Side-chain swaps in a nanobody against ArsD

A leucine on a helix near the end of the target chain lies amid the site studied here, with a lysine-bearing strand close by. The target is the arsenical resistance operon repressor ArsD from a Bacteroidota bacterium, and the binder is a nanobody. All structures and outcomes here are computed, so any effect on binding is a prediction, not a measurement.

Target sequence: MKLELFEPSLCCDSGVCGPEPDKVLIDLQNTIQLLKKAGVETKRYAINQAPLVFVQNVVVRDFIKANGPGKLPLAVLDNKIIKTGDYPTVDELKALIPELNE

Starting nanobody: DVQLQASGGGSVQAGGSLRLSCVASQNISDFKSMGWYRQVPGSQRERVALIWKDVIFYAGSVEGRFTISRDNAKNSIYLQMNNLKPEDSAVYYCRAVGSGAYWGQGTQVTVSS

The two are predicted to dock like this:
Amino acid sequence: MKLELFEPSLCCDSGVCGPEPDKVLIDLQNTIQLLKKAGVETKRYAINQAPLVFVQNVVVRDFIKANGPGKLPLAVLDNKIIKTGDYPTVDELKALIPELNE
Amino acid sequence: DVQLQASGGGSVQAGGSLRLSCVASQNISDFKSMGWYRQVPGSQRERVALIWKDVIFYAGSVEGRFTISRDNAKNSIYLQMNNLKPEDSAVYYCRAVGSGAYWGQGTQVTVSS
């Protein structure tokens, strides 16, 4: 099972940068650690760092064409969009990924 | 407490079909997800099919052969299993996630060559 996050422009790979990092992105780092411990493959793509991936992925390309990049981030699980405009919560991921309940 | 009752298992020859049913003790519209898992002895449970909101996921080994469906009026999910293969033999469990994660009892599926 593979979770891919297609994100807006970030200041660095994690988006946790400078003296006042975004709490949402700090919480995301913790969520990704839980996913990695559960053996879930996770990938993050920021539009300013990996723009080609956004046009090469048909599901993501078609979403951005219809809705614009202002609706990022996109969470994509096994090539299906599960959340738009925000990151998935740990509770939402537990509903989709049974390994997180252990 | 949520109860899930799975049924519809049995023995069939390869190429055959079975339909599994899982009835919940509450409105299934209240669950965040529901799905089917399977397990052979000595292995971990494997996800077969899952409904989350309006999104459906299948294991690659069953895609095109198995169909998960939901009937809110009957508080049930189903797994239509077509073109069964010996490697589909397992105990099949239904699972629901709401305020917690709930498992049904298993139903045995046996596919002979």
């Amino acid at each position: 099972m593979k979770l891919e996050l297609f994100e807006p422009s970030l200041c660095c790979d994690s988006g946790v940068c400078g003296p006042e990092p975004d709490k949402v992105l700090i919480d995301l780092q913790n969520t990704i650690q839980l996913l990695k411990k559960a053996g879930v493959e996770t990938k993050r793509y920021a539009i300013n760092q990996a723009p080609l991936v956004f046009v090469q992925n048909v599901v993501v390309r078609d979403f951005i064409k219809a809705n614009g990049p202002g609706k990022l981030p996109l969470a994509v699980l096994d090539n299906k969009i599960i959340k738009t405009g925000d990151y998935p919560t740990v509770d939402e991921l537990k509903a989709l990924i049974p390994e997180l309940n252990e | 407490d949520v109860q899930l009752q799975a049924s519809g298992g049995g023995s069939v020859q390869a190429g055959g079909s079975l339909r599994l049913s899982c009835v919940a003790s509450q409105n299934i519209s209240d669950f965040k997800s529901m799905g089917w898992y399977r397990q052979v002895p000595g292995s971990q449970r494997e996800r077969v099919a899952l409904i989350w909101k309006d999104v459906i996921f299948y294991a690659g080994s069953v895609e095109g052969r198995f169909t998960i469906s939901r009937d809110n009026a009957k508080n049930s999910i189903y797994l239509q299993m077509n073109n069964l293969k010996p490697e589909d033999s397992a105990v099949y469990y239904c699972r629901a996630v709401g305020s917690g994660a709930y498992w049904g009892q298993g139903t045995q599926v046996t596919v002979s060559s």

Residues are numbered sequentially along each chain, not by an antibody scheme. Each mutant carries one swap in the nanobody and is compared with the template, the best design up to that point. The template stays the same unless a replacement is stated.

Mutant 1. Problem: Trp52 in CDR2 rests against the target's Ile82 and Leu96. What follows from changing tryptophan 52 to leucine? Solution: The mutant ranks far lower, and no reliable pose emerges. Leucine is hydrophobic too, but probably cannot replace a broad, flat ring.

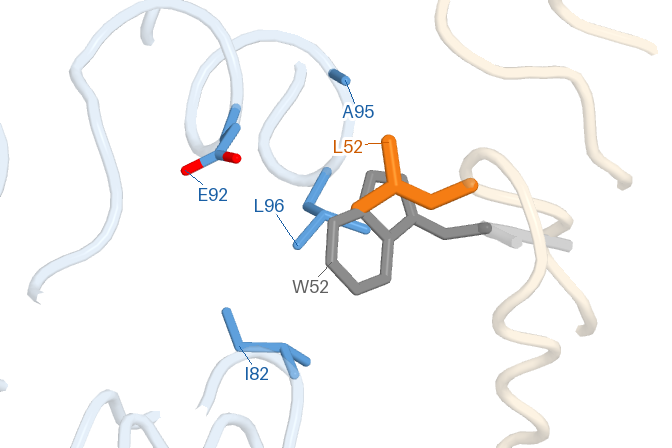
Tryptophan 52 (gray) to leucine (orange), with the target's Ile82, Glu92, Ala95 and Leu96 in blue. Each close-up shows one of several predicted models, with close polar atoms joined by dashes; the text goes by what most predictions agree on, which may be fewer bonds.

Mutant 2. Problem: Ser33 in CDR1 touches the target's Ala95 and hydrogen-bonds to its backbone. How does serine 33 to glycine fare? Solution: It underperforms badly in silico, leaving the binding mode uncertain. Losing the hydroxyl likely removes an anchor to the helix.

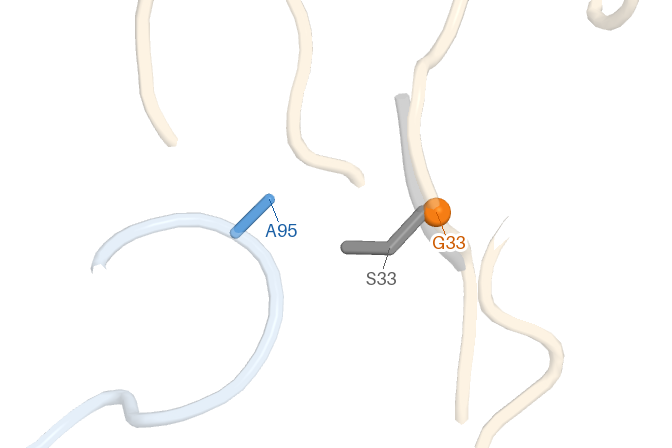
Serine 33 to glycine, laid onto the template's pose, beside target Ala95.

Mutant 3. Problem: Trp52 covers the target's Ile82 and Leu96. What does tryptophan 52 to phenylalanine do? Solution: This mutant ranks higher and becomes the template. Phe52 keeps those contacts and adds target Glu92 and Ala95, while the binder's Lys32 meets target Asp91. The smaller ring may let the nanobody settle closer to the helix.

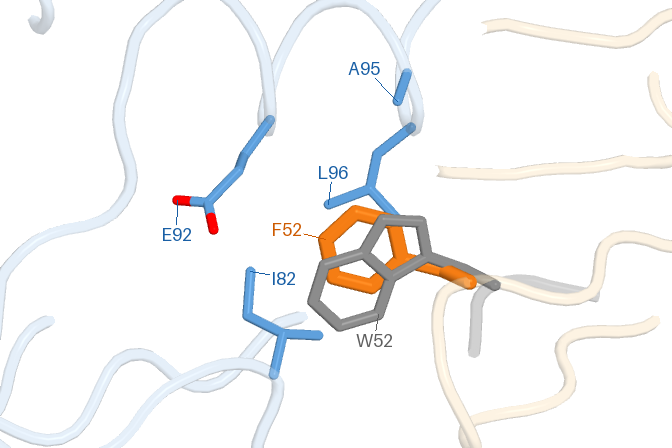
Tryptophan 52 to phenylalanine, with target Ile82, Glu92, Ala95 and Leu96.

Mutant 4. Problem: Ser33 bonds to the backbone of target Ala95. What comes of serine 33 to valine? Solution: The design ranks much lower, without a dependable pose. Valine is compact, but its lack of a hydroxyl is the likely trouble.

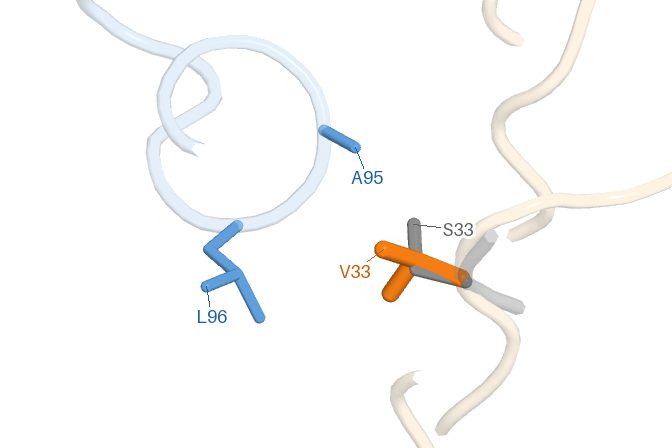
Serine 33 to valine, near target Ala95 and Leu96.

Mutant 5. Problem: Phe57 in CDR2 spans the target's Leu77, Lys80, Ile82 and Leu96. How does phenylalanine 57 to isoleucine compare? Solution: It ranks far below the template and cannot be placed with confidence. A shorter, branched side chain presumably fails to bridge strand and helix.

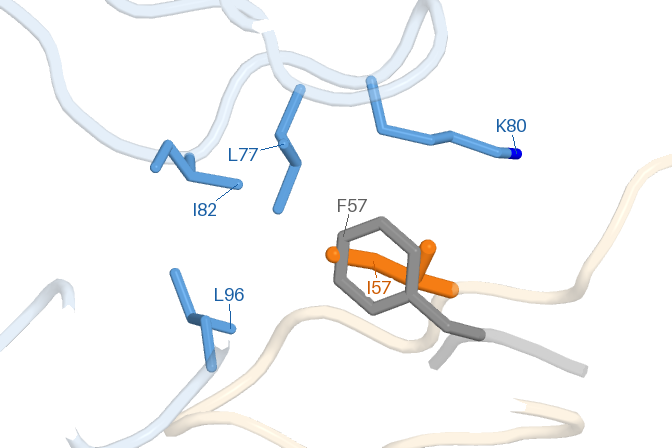
Phenylalanine 57 to isoleucine, with target Leu77, Lys80, Ile82 and Leu96.

Mutant 6. Problem: Leu50 in CDR2 leans on target Leu96. What is the effect of leucine 50 to phenylalanine? Solution: The mutant underperforms in silico. Phe50 still touches Leu96, and the binder's Arg47 picks up target Met1, but the binder's Phe57 loses Leu96 and its Lys32 loses Asp91. The added bulk seems to displace neighbours.

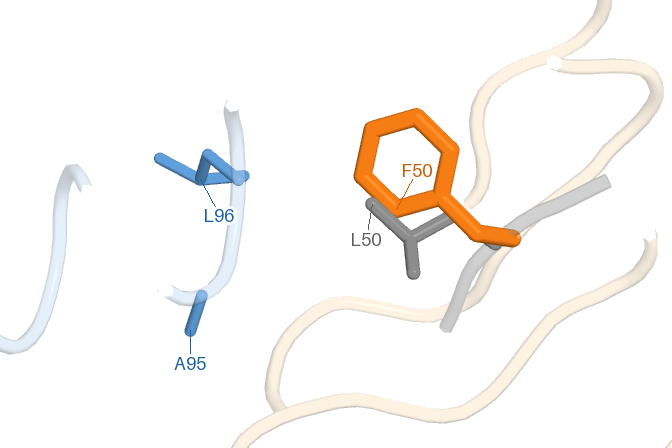
Leucine 50 to phenylalanine, beside target Ala95 and Leu96.

Mutant 7. Problem: Ser33 has a polar partner in the backbone of target Ala95. What happens with serine 33 to aspartate? Solution: The mutant ranks far lower, and its pose is unresolved. If that partner is the carbonyl oxygen, a carboxylate would have no hydrogen to donate to it.

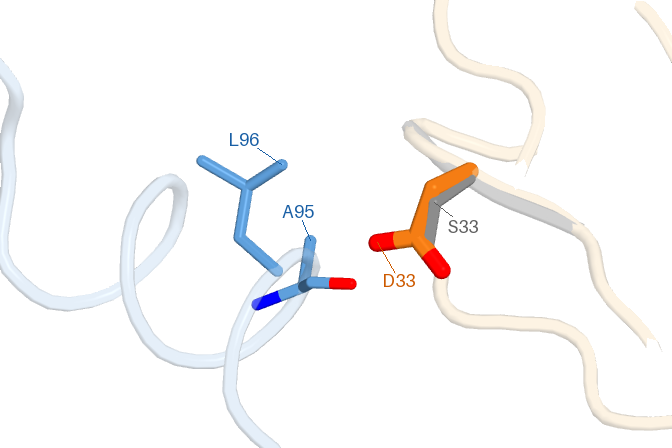
Serine 33 to aspartate, overlaid on the template's pose, with target Ala95 and Leu96.

Mutant 8. Problem: Val97 in CDR3 touches target Ala95. Where does valine 97 to threonine rank? Solution: It is about level with the template, which is retained. Thr97 makes the same contact, suggesting that a similar shape serves equally well despite the hydroxyl.

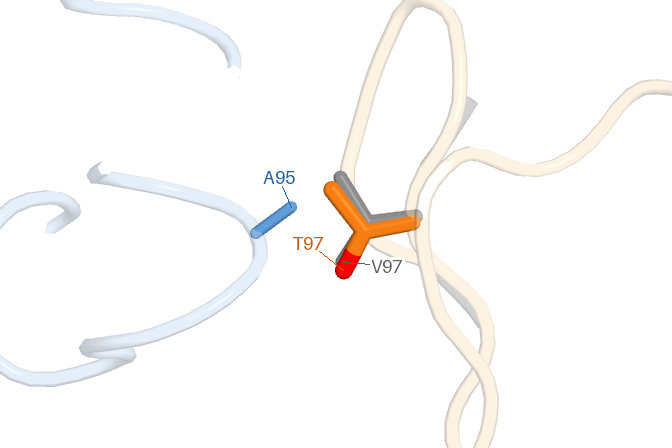
Valine 97 to threonine, next to target Ala95.

Mutant 9. Problem: Val55 in CDR2 lies against target Lys80. What does valine 55 to methionine bring? Solution: The design ranks lower, and no trustworthy pose is found. A long, flexible side chain may suit this strand edge less well than compact valine.

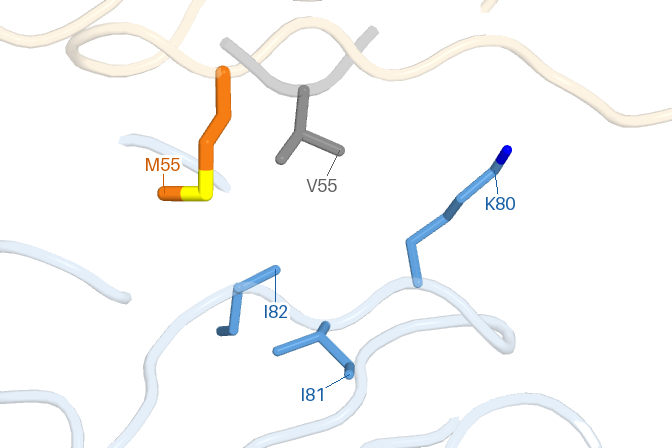
Valine 55 to methionine, with target Lys80, Ile81 and Ile82.

Mutant 10. Problem: Phe52 contacts the target's Ile82, Glu92, Ala95 and Leu96. How does phenylalanine 52 to asparagine perform? Solution: It underperforms severely in silico, with no clear docking position. A small polar amide is probably a poor cover for this largely hydrophobic patch.

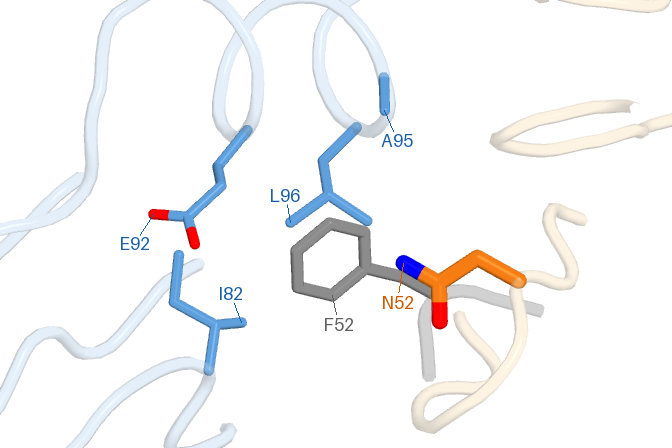
Phenylalanine 52 to asparagine, with target Ile82, Glu92, Ala95 and Leu96.

Mutant 11. Problem: Phe57 lies across target Leu77, Lys80, Ile82 and Leu96. What results from phenylalanine 57 to leucine? Solution: The mutant ranks lower. Leu57 keeps only Lys80. The binder's Val55 gains target Ile82, but its Lys32 leaves Asp91 and Ala95, and its Arg47 loses a hydrogen bond to the Leu96 backbone. As with isoleucine, the ring's reach appears to be missed.

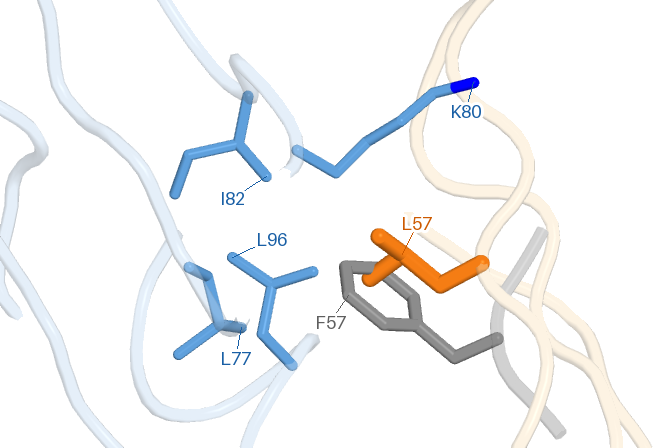
Phenylalanine 57 to leucine, with target Leu77, Lys80, Ile82 and Leu96.

Mutant 12. Problem: Ser33 both touches and hydrogen-bonds to target Ala95. What about serine 33 to leucine? Solution: It ranks lower, though the drop is milder than for the earlier swaps here. Leu33 touches target Ala95 and Leu96 without the hydrogen bond. The binder's Lys32 loses Asp91 and Ala95, and its Arg47 no longer bonds to Leu96. Extra packing seems to compensate only partly for the hydroxyl.

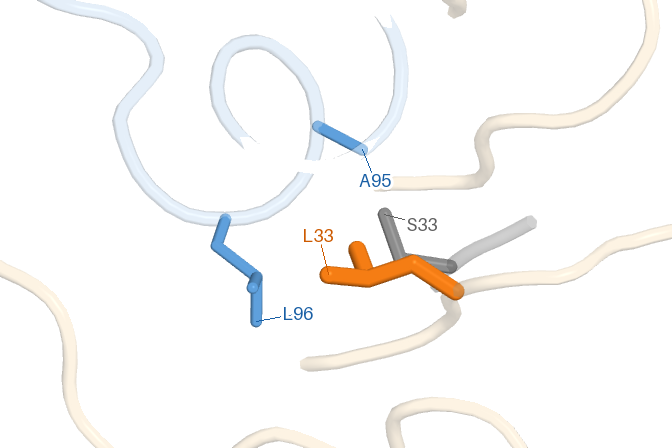
Serine 33 to leucine, beside target Ala95 and Leu96.

Mutant 13. Problem: Leu50 makes a nonpolar contact with target Leu96. How does leucine 50 to arginine rank? Solution: It ranks much lower and yields no convincing complex. Burying a long, charged side chain against leucine is likely costly.

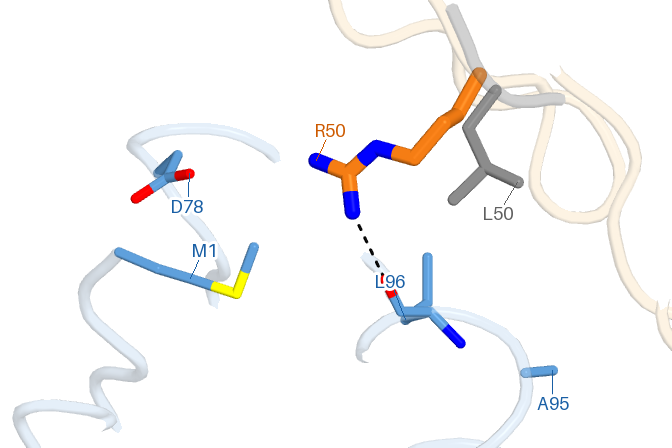
Leucine 50 to arginine, with target Met1, Asp78, Ala95 and Leu96.

Mutant 14. Problem: Arg95 in CDR3 rests on target Pro98. What follows arginine 95 to aspartate? Solution: The design underperforms in silico. Asp95 finds no lasting partner, the binder's Tyr37 loses Pro98, and its Arg47 loses the bond to target Leu96. Aspartate is probably too short and polar to cover the proline.

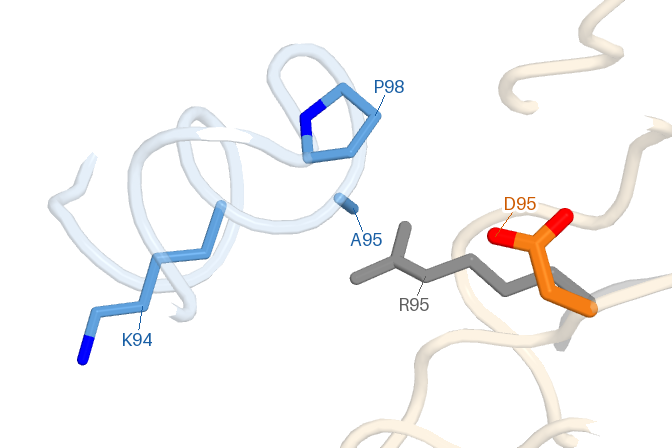
Arginine 95 to aspartate, with target Lys94, Ala95 and Pro98.

Mutant 15. Problem: Val97 contacts only Ala95 on the target. What is the outcome of valine 97 to tryptophan? Solution: The mutant outperforms the template in silico and replaces it. Trp97 lies along target Asp91, Lys94, Ala95 and Asn101, hydrogen-bonding to Asp91, including its backbone. The binder's Lys32 forms a salt bridge with Asp91 and touches Glu92, while its Arg95 bonds to the Lys94 backbone. The indole apparently uses surface that valine and threonine cannot reach.

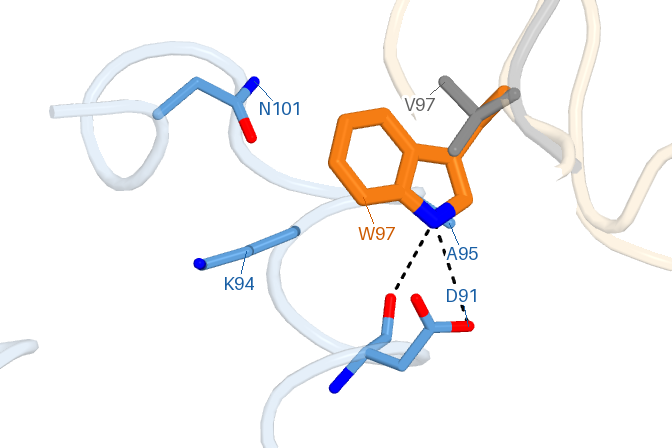
Valine 97 to tryptophan, with target Asp91, Lys94, Ala95 and Asn101.

Mutant 16. Problem: Trp97 bonds to target Asp91 and covers Lys94, Ala95 and Asn101. How does tryptophan 97 to aspartate compare? Solution: It ranks lower. Asp97 touches only Ala95, the binder's Lys32 loses its salt bridge, and its Arg95 loses the bond to target Lys94. Reduced coverage, and perhaps repulsion from Asp91, would explain this.

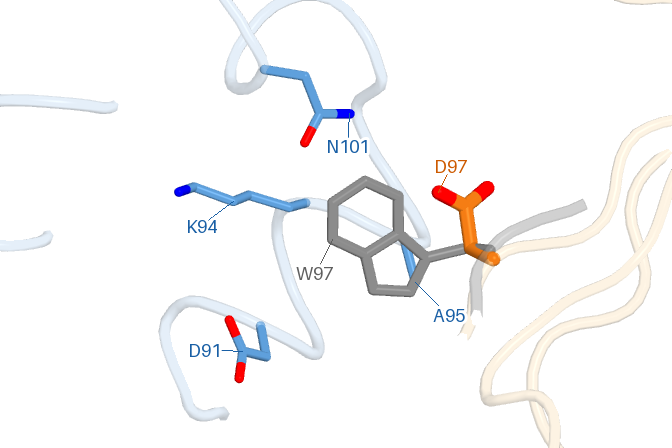
Tryptophan 97 to aspartate, with target Asp91, Lys94, Ala95 and Asn101.

Mutant 17. Problem: Val55 sits against target Lys80. What comes of valine 55 to threonine? Solution: This mutant underperforms in silico. Thr55 still touches Lys80, so the contacts do not explain the drop.

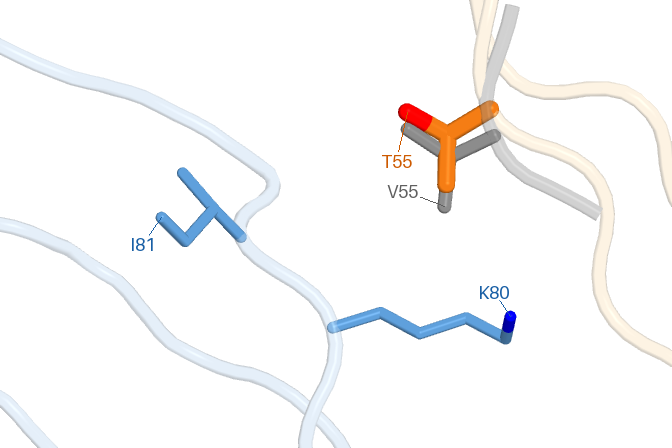
Valine 55 to threonine, beside target Lys80 and Ile81.

Mutant 18. Problem: Arg95 touches target Pro98 and now bonds to the backbone of target Lys94 and Ala95. How does arginine 95 to phenylalanine fare? Solution: It ranks higher and is carried forward as the template. Phe95 gives up the hydrogen bonds but keeps Pro98, which the binder's framework Trp103 now also touches. Aromatic rings pack well on proline, and that may outweigh the lost bonds.

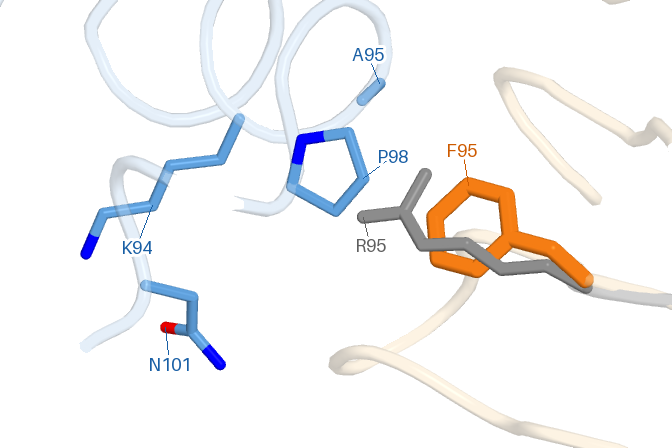
Arginine 95 to phenylalanine, with target Lys94, Ala95, Pro98 and Asn101.

Mutant 19. Problem: Leu50 packs against target Leu96. What does leucine 50 to asparagine do? Solution: The design ranks far lower. Asn50 only grazes Leu96, and the binder's Lys32 loses target Glu92. Together with the phenylalanine and arginine results, this suggests a need for a medium-sized nonpolar side chain.

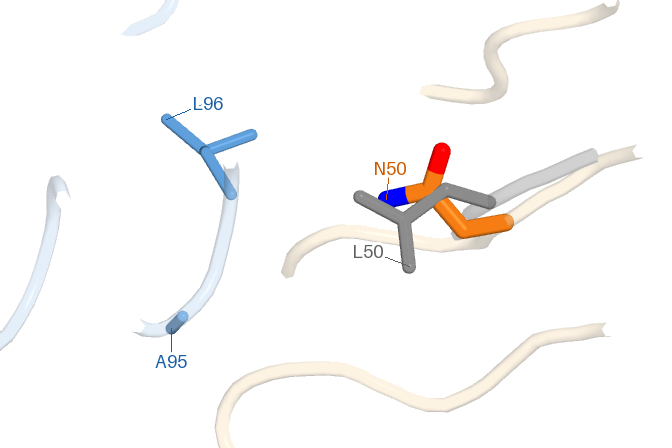
Leucine 50 to asparagine, near target Ala95 and Leu96.

The best design overall is mutant 18, which combines tryptophan 52 to phenylalanine, valine 97 to tryptophan and arginine 95 to phenylalanine. It ranks far higher than the starting nanobody, and its interface is predicted with confidence.

Final nanobody: DVQLQASGGGSVQAGGSLRLSCVASQNISDFKSMGWYRQVPGSQRERVALIFKDVIFYAGSVEGRFTISRDNAKNSIYLQMNNLKPEDSAVYYCFAWGSGAYWGQGTQVTVSS

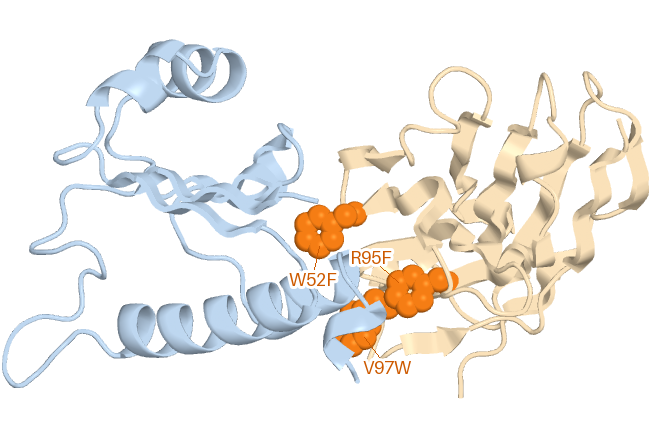
The final complex, with the target in pale blue, the binder in pale orange and the side chains that differ from the start as orange spheres.

For this target, the predictions favor hydrophobic cover over its Ile82 and Leu96, supplied by phenylalanine at binder positions 52 and 57 and leucine at 50. They favor serine at 33 to bond to the backbone of target Ala95, and valine at 55 beside target Lys80. In CDR3, they prefer tryptophan at 97, reaching target Asp91, and phenylalanine at 95, which joins the binder's Tyr37 and Trp103 around target Pro98.

The final model also pairs the binder's Lys32, Arg47 and Lys53 with the target's Asp91, Asp78 and Glu92, respectively, and bonds the backbone of binder Ile56 to target Lys80, though no swap tests these binder positions. The predictions weigh against giving up the rings at binder positions 52 and 57, putting bulky or polar residues at 50, replacing Ser33 or Val55, and placing aspartate at 95 or 97.